# Fitting a nanobody to a charged helical surface of a DUF86 protein

The site on this DUF86 domain-containing protein posed a problem of mixed chemistry. Its helices presented leucines among acidic and basic side chains, so a binder had to cover nonpolar surface without stranding nearby charges away from water. All structures and outcomes here came from computational prediction, and real binding may differ.

Target sequence: MAQLIRITPNKARAASILRMVESTLEMISMLDANRFPSHIVREYYEALRELISIRLLLDGYIVKGEGAHKHMIHYLGEKNLLPLEDRKLIDELREIRNHISYDGFFVEAAYLQRKRLPILDVVTKLKKLISV

Starting nanobody: EVQLVESGGGLVQPGGSLRLSCAASGSISDLNNMAWYRQAPGKGRELVAGILSSGDTIYADSVKGRFTISRDNAKNTLYLQMNSLRPEDTAVYYCAFFIWRPGTGYSYDYWGQGTLVTVSS

Co-folded model of the target and the binder:
């Protein structure tokens, strides 16, 4: 069961994670979307998850336990930080990433073509939520 | 319903410029995201440039600094200004609009028929 655990807000840790997120986004931009759509979608989800965790760190929280990723998305809704449709997209990506991990699911290039701009829009919104 | 028609393609020498236009039959002020994609012979369709719902613009690394995406809501038109064109920019260029509509799911997309750009000496 996932738990929201109170901590001292940690700007240094948040900044470190943001540097990794930027590195991940750079790597994605170098990948061929027609050859590696599954890898790109998975890495976009990881970037989104890490951006959410930065916002939590700045708010003085971490999430631990089973279902932590889903609880992080729920937190954004409870705090009115991200619109429902954007949260639904993140949750869709979370489910796809789980299917890749468990079922060997392959994402088609057409899916990435349809979702890339909506995904980047959410990335931009989350980056604005964590900027000082 | 939105229908999209691209124009402005053609044959141009390397280093030249073209301006692509995408006319929409509906209002583009309510659309979430707009983009230009391209498809070169024997390759898959790839993102060239986009306008996010925030108004921010994004570009593929291969075109950054050379191409500019913009919109004119009064004319219902999306543009792609292409400067310093290279042979590898040769492709059919498509405009695309992406919308959230509550009754139809999370998102769906509209695509134009495409306009050919050929960069050749």
């Amino acid at each position: 069961m996932a738990q929201l655990i109170r901590i001292t807000p940690n700007k240094a840790r948040a900044a470190s994670i943001l540097r990794m997120v930027e590195s991940t986004l750079e790597m994605i931009s170098m990948l061929d979307a027609n050859r590696f759509p599954s890898h790109i979608v998975r890495e976009y989800y990881e970037a989104l998850r890490e951006l959410i965790s930065i916002r939590l760190l700045l708010d003085g929280y971490i999430v631990k336990g089973e279902g932590a990723h889903k609880h992080m998305i729920h937190y954004l809704g409870e705090k009115n930080l991200l619109p429902l449709e954007d949260r639904k997209l993140i949750d869709e990506l979370r489910e796809i990433r789980n299917h890749i991990s468990y079922d060997g699911f392959f994402v088609e290039a057409a899916y990435l073509q349809r979702k890339r701009l909506p995904i980047l829009d959410v990335v931009t919104k989350l980056k604005k939520l964590i900027s000082v | 319903e939105v229908q999209l028609v691209e124009s402005g393609g053609g044959l141009v020498q390397p280093g030249g410029s073209l301006r692509l236009s995408c006319a929409a039959s509906g209002s583009i002020s309510d659309l979430n995201n707009m983009a230009w994609y391209r498809q070169a012979p024997g390759k898959g369709r790839e993102l060239v440039a986009g306008i996010l719902s925030s108004g921010d613009t994004i570009y593929a690394d291969s075109v950054k600094g050379r191409f500019t995406i913009s919109r004119d809501n009064a004319k219902n038109t999306l543009y792609l200004q292409m400067n310093s064109l290279r042979p590898e920019d040769t492709a059919v260029y498509y405009c695309a609009f992406f919308i959230w509509r509550p009754g139809t799911g999370y998102s769906y997309d509209y695509w134009g028929q495409g306009t050919l750009v050929t960069v050749s000496s």

Residues are numbered sequentially along each chain, without an antibody numbering scheme. In the starting model, the binder's Asn33, Leu47, Leu52 and Ile58 gathered around the target's Leu117, while CDR3 lay against the target's Glu85, Leu89 and Arg114. Each design was made from, and compared with, the best design so far.

## The binder's face around the target's Leu117

The first design combined L52Y and D109R, and the prediction read as a probable loss in affinity. Leu52 in CDR2 had rested on the target's Leu117, Leu120 and Asp121, and Asp109 in CDR3 on its Arg114. The variant could not be placed reliably. A bulkier ring might have crowded the helix, or the new arginine might have repelled Arg114.

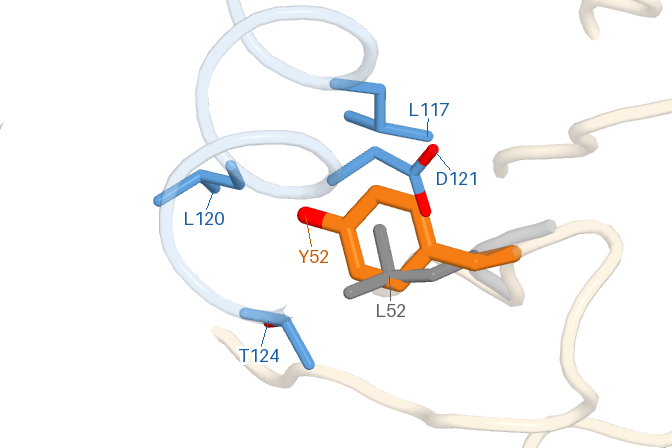
L52Y overlaid on the earlier pose near the target's Leu117, Leu120, Asp121 and Thr124, with the old side chain gray, the new one orange and target residues blue. The close-ups each come from a single predicted structure, whose polar contacts are dashed; the text goes by what most predictions agree on, which may be fewer bonds.

For the design with N33L, G50F and W100H, predicted affinity fell. The binder's Asn33 had lain against the target's Leu117, Gly50 had grazed it, and Trp100 had covered the target's Glu85 and Leu89. No dependable pose emerged, leaving added bulk near Leu117 and the smaller CDR3 ring as inseparable suspects.

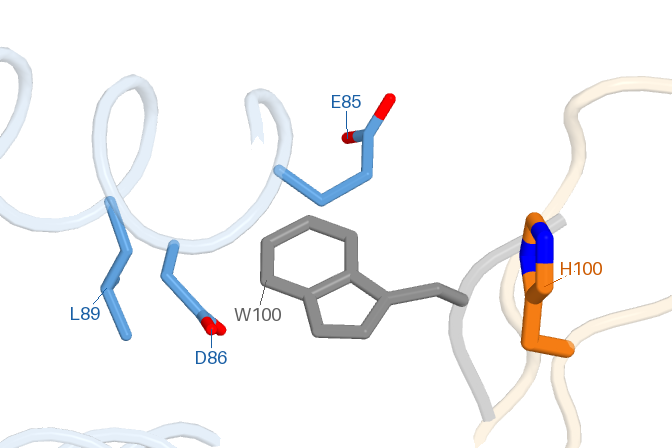
W100H overlaid on the earlier pose, with the target's Glu85, Asp86 and Leu89.

Carrying A35F alone, the binder was expected to bind more weakly. Ala35, at the end of CDR1, had only brushed the target's Leu117. Phenylalanine might have filled a gap there, but the uncertain pose suggested too little room for a ring.

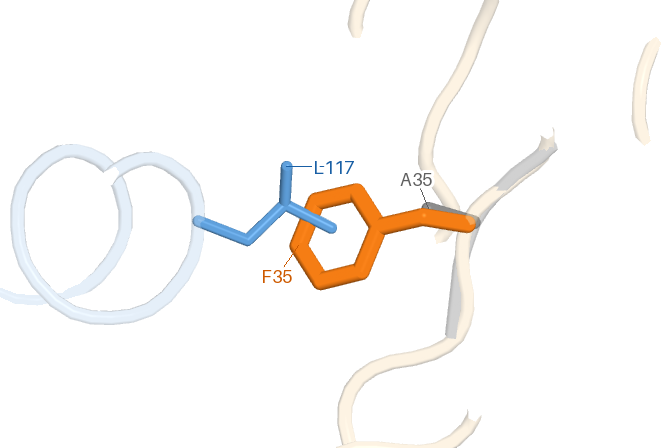
A35F overlaid on the earlier pose beside the target's Leu117.

In the A35L design, modelled recognition of the target was poorer. Leucine is smaller and more flexible than phenylalanine, yet it too yielded no settled complex. Alanine's light contact with the target's Leu117 apparently did not signal a cavity.

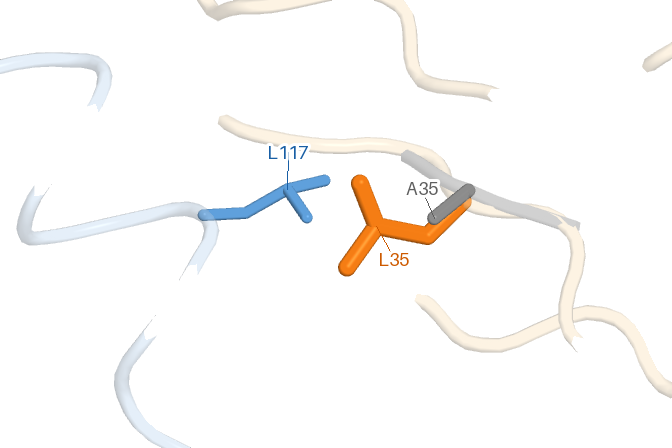
A35L overlaid on the earlier pose beside the target's Leu117.

Together, A35K, D56Q and Y106F were predicted to hinder binding. They put a long, charged side chain beside the target's Leu117, removed the charge with which Asp56 in CDR2 had paired with the target's Lys128, and altered a CDR3 tyrosine that had no consistent contact. The pose was unresolved. Crowding at position 35 would fit again, although the other edits may have contributed.

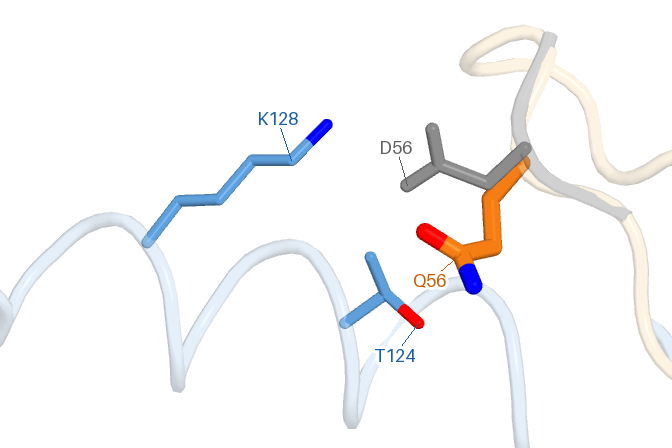
D56Q overlaid on the earlier pose, with the target's Thr124 and Lys128.

The prediction for I58V was a probable gain in affinity. Shortening this CDR2 side chain by one carbon moved its contact from the target's Leu117 to Leu120. Valine kept the nonpolar character suited to both leucines and perhaps let the loop settle more comfortably. This became the best design so far.

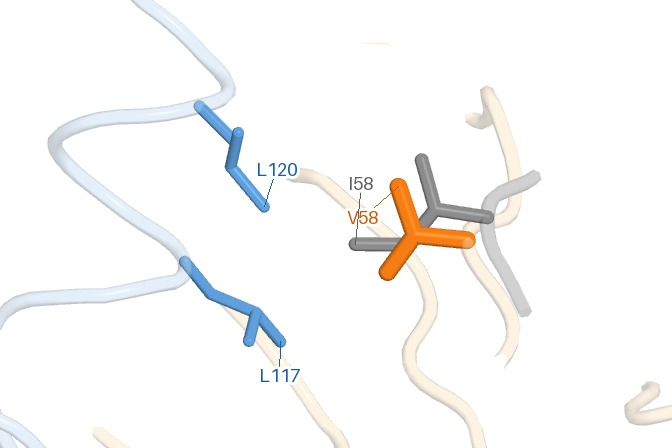
I58V with the target's Leu117 and Leu120.

## CDR3 and the charged side of the site

With D109T, computed affinity fell sharply. Asp109 in CDR3 had lain against the target's Arg114, and its replacement left no credible pose. Threonine lacks the negative charge and branches close to the backbone, so it may have weakened the attraction to Arg114 or disturbed the loop.

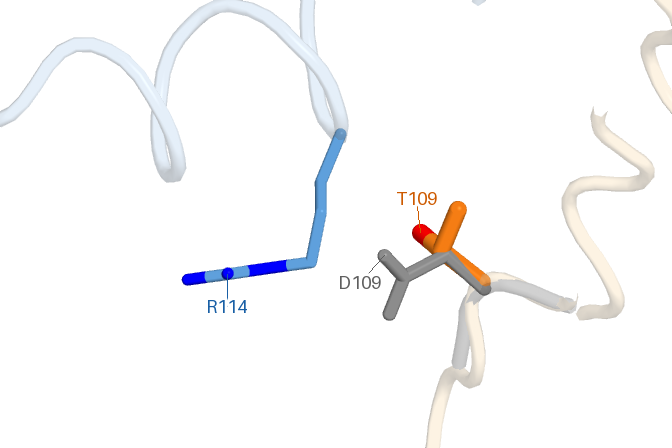
D109T overlaid on the earlier pose beside the target's Arg114.

Given W100R and S107T, the binder was expected to bind much more tightly. Where Trp100 had leaned on the target's Leu89, Arg100 formed salt bridges with its Asp86 and Asp121 and lay against Pro118, despite the like charge of Lys125 nearby. Ser107 had only skimmed the target's Arg114 and Lys115, whereas Thr107 packed against both and hydrogen-bonded to Lys115. Elsewhere in CDR3, Gly103 and Gly105 gained backbone hydrogen bonds to the target's Lys88 and Lys115, respectively. Charge pairing was a plausible cause, though neither edit was tested alone. Both were carried forward.

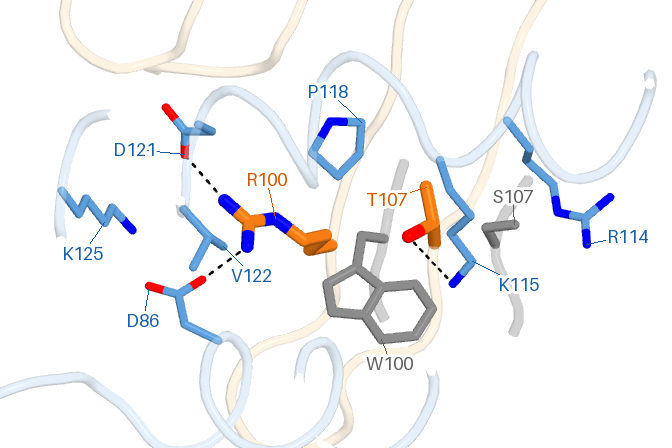
W100R and S107T with target residues including Asp86, Arg114, Lys115, Pro118, Asp121 and Lys125.

In the F98Y design, predicted recognition was intact. Phe98 in CDR3 had covered the target's Arg114, Leu117 and Pro118. Tyrosine kept the Leu117 and Pro118 contacts and hydrogen-bonded to the backbone of Arg114, while the binder's Arg100 lost its salt bridge to the target's Asp86. These and other shifts may have offset one another, and Phe98 was retained.

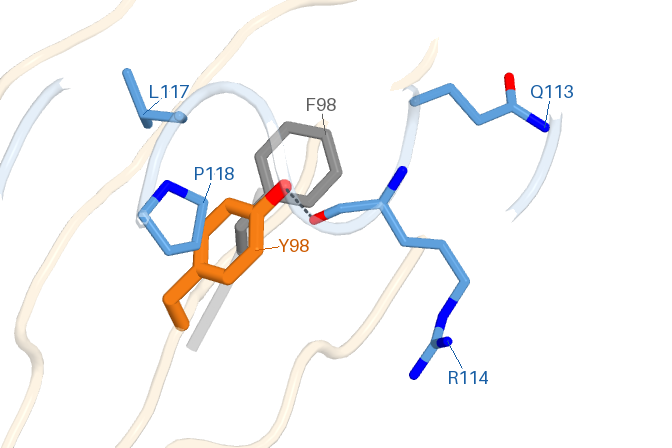
F98Y with the target's Gln113, Arg114, Leu117 and Pro118.

The pair L52Y and P102R was predicted to hinder binding severely. Leu52 had sat on the target's Leu117 and Leu120, and Pro102 in CDR3 had just reached its Glu85. Although arginine could in principle pair with that glutamate, no reliable complex formed in the model. Either the larger ring or the loss of proline's rigidity could have been responsible.

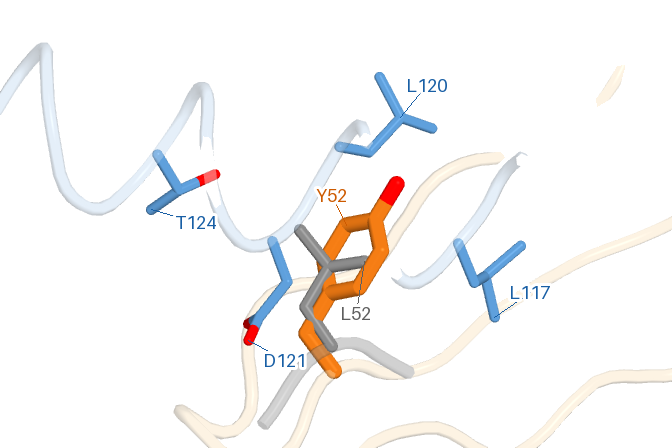
L52Y overlaid on the earlier pose, with the target's Leu117, Leu120, Asp121 and Thr124.

For F98D with R100W, the prediction read as a large loss in affinity, and the pose was uncertain. Aspartate put a charge where Phe98 had covered the target's Leu117 and Pro118, and tryptophan could not reproduce Arg100's salt bridges to the target's Asp86 and Asp121. Both nonpolar packing and charge pairing probably suffered.

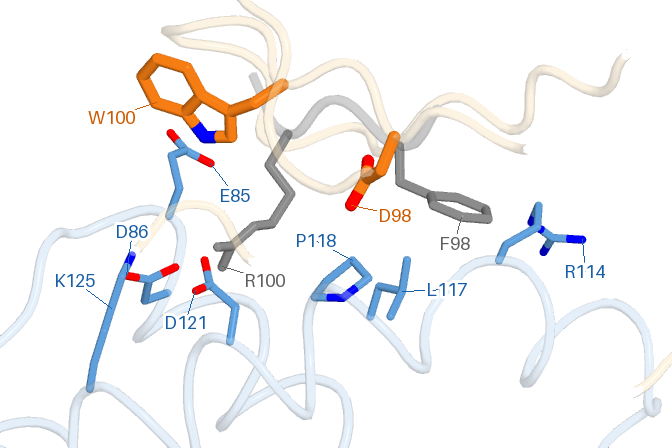
R100W and F98D with target residues including Asp86, Arg114, Leu117, Pro118 and Asp121.

## The loops around the target's Leu117 and Asp121

For the N33S design, predicted affinity stayed level. The smaller CDR1 side chain drew back from the target's Leu117, and the binder's neighbouring Asn32 gained a hydrogen bond to the target's Asp121. The binder's Leu52 and Phe98 each gave up some packing. The interface seemed to rearrange without net benefit, and the edit was not adopted at this point.

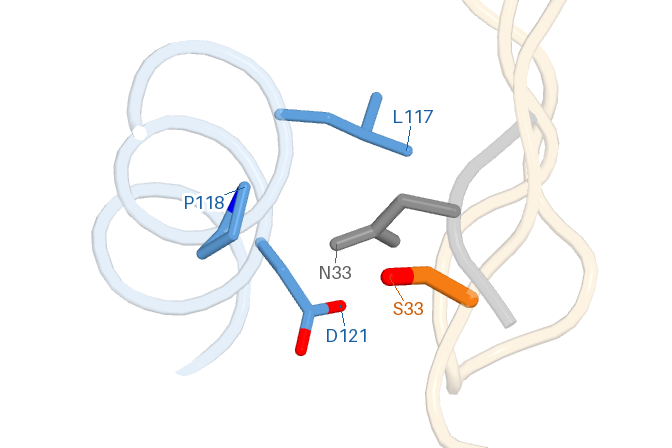
N33S with the target's Leu117, Pro118 and Asp121.

With S54K and G103L, the binder's affinity was expected to drop steeply. Ser54 in CDR2 had sat at the fringe of the target's Asp121, Thr124 and Lys128, while the backbone of Gly103 had hydrogen-bonded to its Glu85 and Lys88. The variant had no trustworthy pose. Lysine may have met repulsion from the target's lysines, or leucine may have blocked a loop shape that glycine allowed.

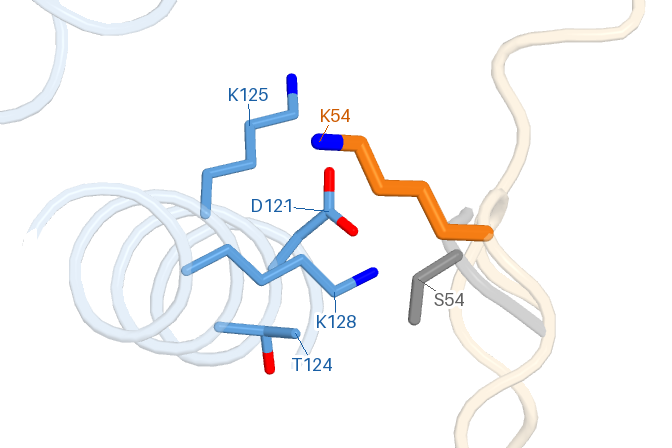
S54K overlaid on the earlier pose, with the target's Asp121, Thr124, Lys125 and Lys128.

In the design with F98Q and R100H, modelled recognition was poorer. Gln98 hydrogen-bonded to the backbone of the target's Arg114 and still touched Pro118, but no longer covered Leu117. His100, shorter than arginine and mostly uncharged, rested on the target's Glu85 without any salt bridge. CDR3 also lost hydrogen bonds to the target's Lys88 and Lys115. The new contacts apparently could not repay these losses.

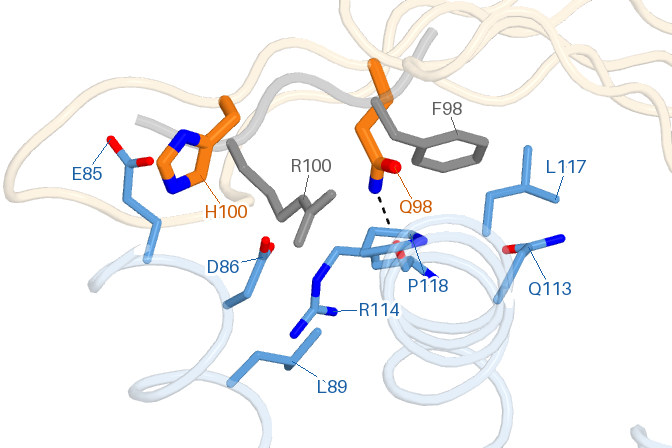
R100H and F98Q with target residues including Glu85, Asp86, Arg114, Leu117 and Pro118.

Combining L52R and S53T was predicted to impair binding greatly, and left the pose undefined. Leu52 had covered the target's Leu117 and Leu120, and Ser53 had hydrogen-bonded to its Asp121 through both backbone and side chain. Threonine preserves the hydroxyl, so a charge placed over the leucines was the likelier cause.

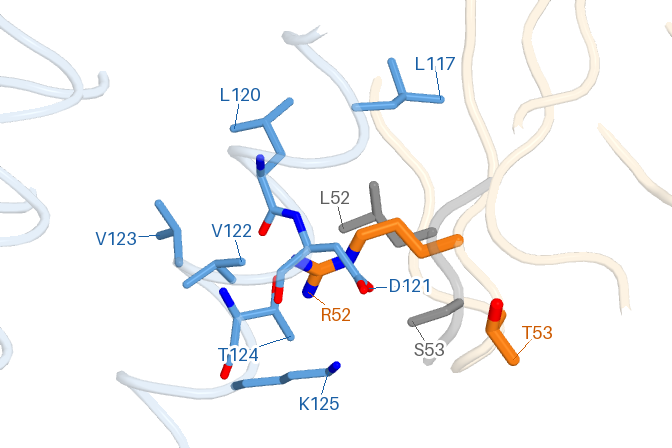
L52R and S53T overlaid on the earlier pose, with target residues including Leu117, Leu120 and Asp121.

For N33S, S53T and V58I together, the prediction was a probable gain in affinity. Ser33 kept asparagine's packing against the target's Leu117 and added a hydrogen bond to its Asp121. Thr53 preserved serine's bonds to Asp121 and also packed against it. Ile58, restoring the starting residue, lightly touched both Leu117 and Leu120 of the target, where valine had by then only grazed Leu120. The framework's Arg45 and Trp111 gained contact with the target's Gln113, although CDR3 lost hydrogen bonds to its Lys88 and Lys115.

A closer fit around Asp121 may explain the gain. However, N33S alone had been neutral and the opposite edit at position 58 had helped earlier, so the credit belonged to the combination. This became the best design so far.

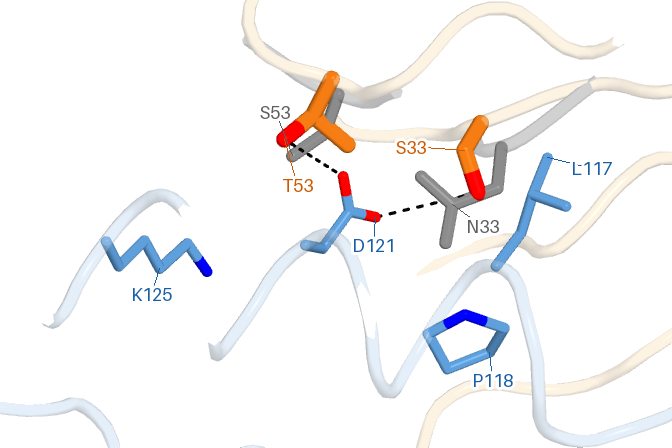
N33S and S53T with the target's Leu117, Pro118, Asp121 and Lys125.

With D109E, computed affinity fell sharply. Glutamate kept aspartate's contact with the target's Arg114 and even added a salt bridge to it. Meanwhile, the binder's Ala35 and Leu47 lost their packing on the target's Leu117, and Trp111 left its Gln113. The longer side chain may have shifted the binder, gaining an ion pair at the expense of the central fit.

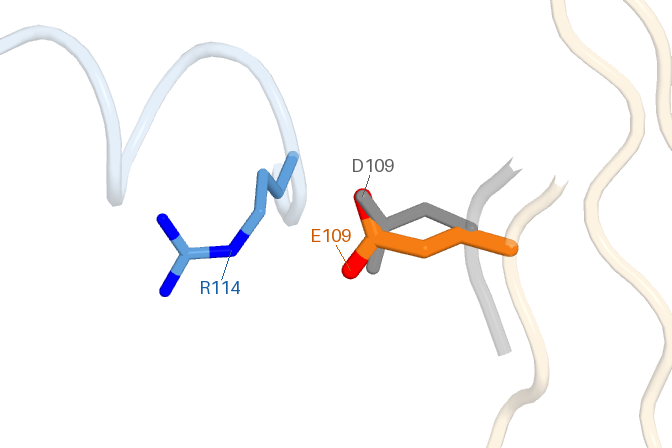
D109E beside the target's Arg114.

Carrying L52Y, D56A and R100F, the binder was expected to bind far more weakly, and it could not be positioned with confidence. Asp56 had been only marginally in contact with the target's Thr124. The other edits seemed more consequential, since tyrosine enlarged the side chain over the target's Leu117 and Leu120, and phenylalanine could not replace Arg100's salt bridge to its Asp86.

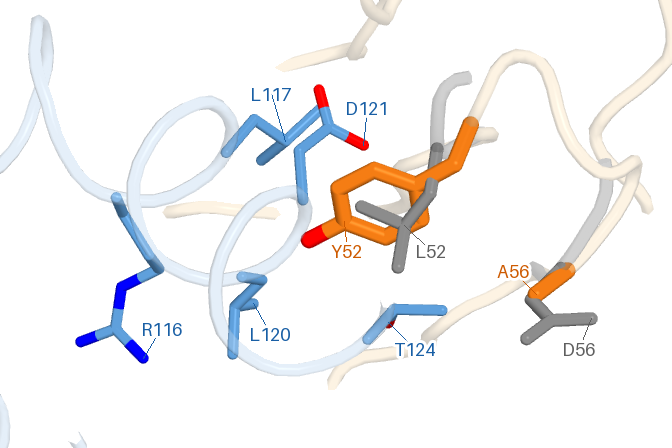
L52Y and D56A overlaid on the earlier pose, with the target's Arg116, Leu117, Leu120, Asp121 and Thr124.

## The complete interface

The best design overall came from combining N33S, S53T and V58I. It differed from the start by N33S, S53T, W100R and S107T, had a confidently modelled interface, and was predicted to bind far better.

Final nanobody: EVQLVESGGGLVQPGGSLRLSCAASGSISDLNSMAWYRQAPGKGRELVAGILTSGDTIYADSVKGRFTISRDNAKNTLYLQMNSLRPEDTAVYYCAFFIRRPGTGYTYDYWGQGTLVTVSS

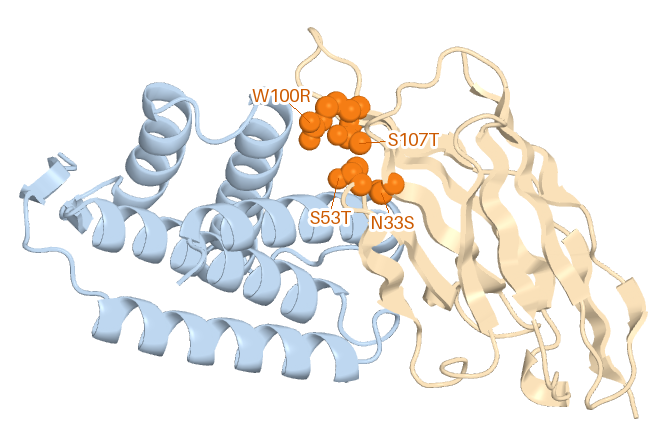
The whole final complex, with the target pale blue, the binder pale orange and side chains that differ from the start as orange spheres.

The predictions favored a close, largely nonpolar fit around the target's Leu117, supplied by the binder's Ala35, Leu47, Leu52 and Phe98. Position 98 accepted phenylalanine or tyrosine, and the preference for valine or isoleucine at 58 appeared to depend on context. Small hydroxyl side chains at binder positions 33 and 53 suited the target's Asp121. In CDR3, the favored set was arginine at 100 facing the target's Asp86, threonine at 107 against its Pro118, and aspartate at 109 against its Arg114. The framework's Tyr37, Arg45 and Trp111 completed the interface around the target's Gln113.

The predictions argued most directly against enlarging Ala35 or replacing Asp109, even with glutamate. Designs with tyrosine or arginine at 52, nonaromatic polar residues at 98, or substitutes for Arg100, Pro102 or Gly103 also fared poorly, though always with other edits present. Overall, the models favored charge pairing at the margins only while the packing around the target's Leu117 was preserved.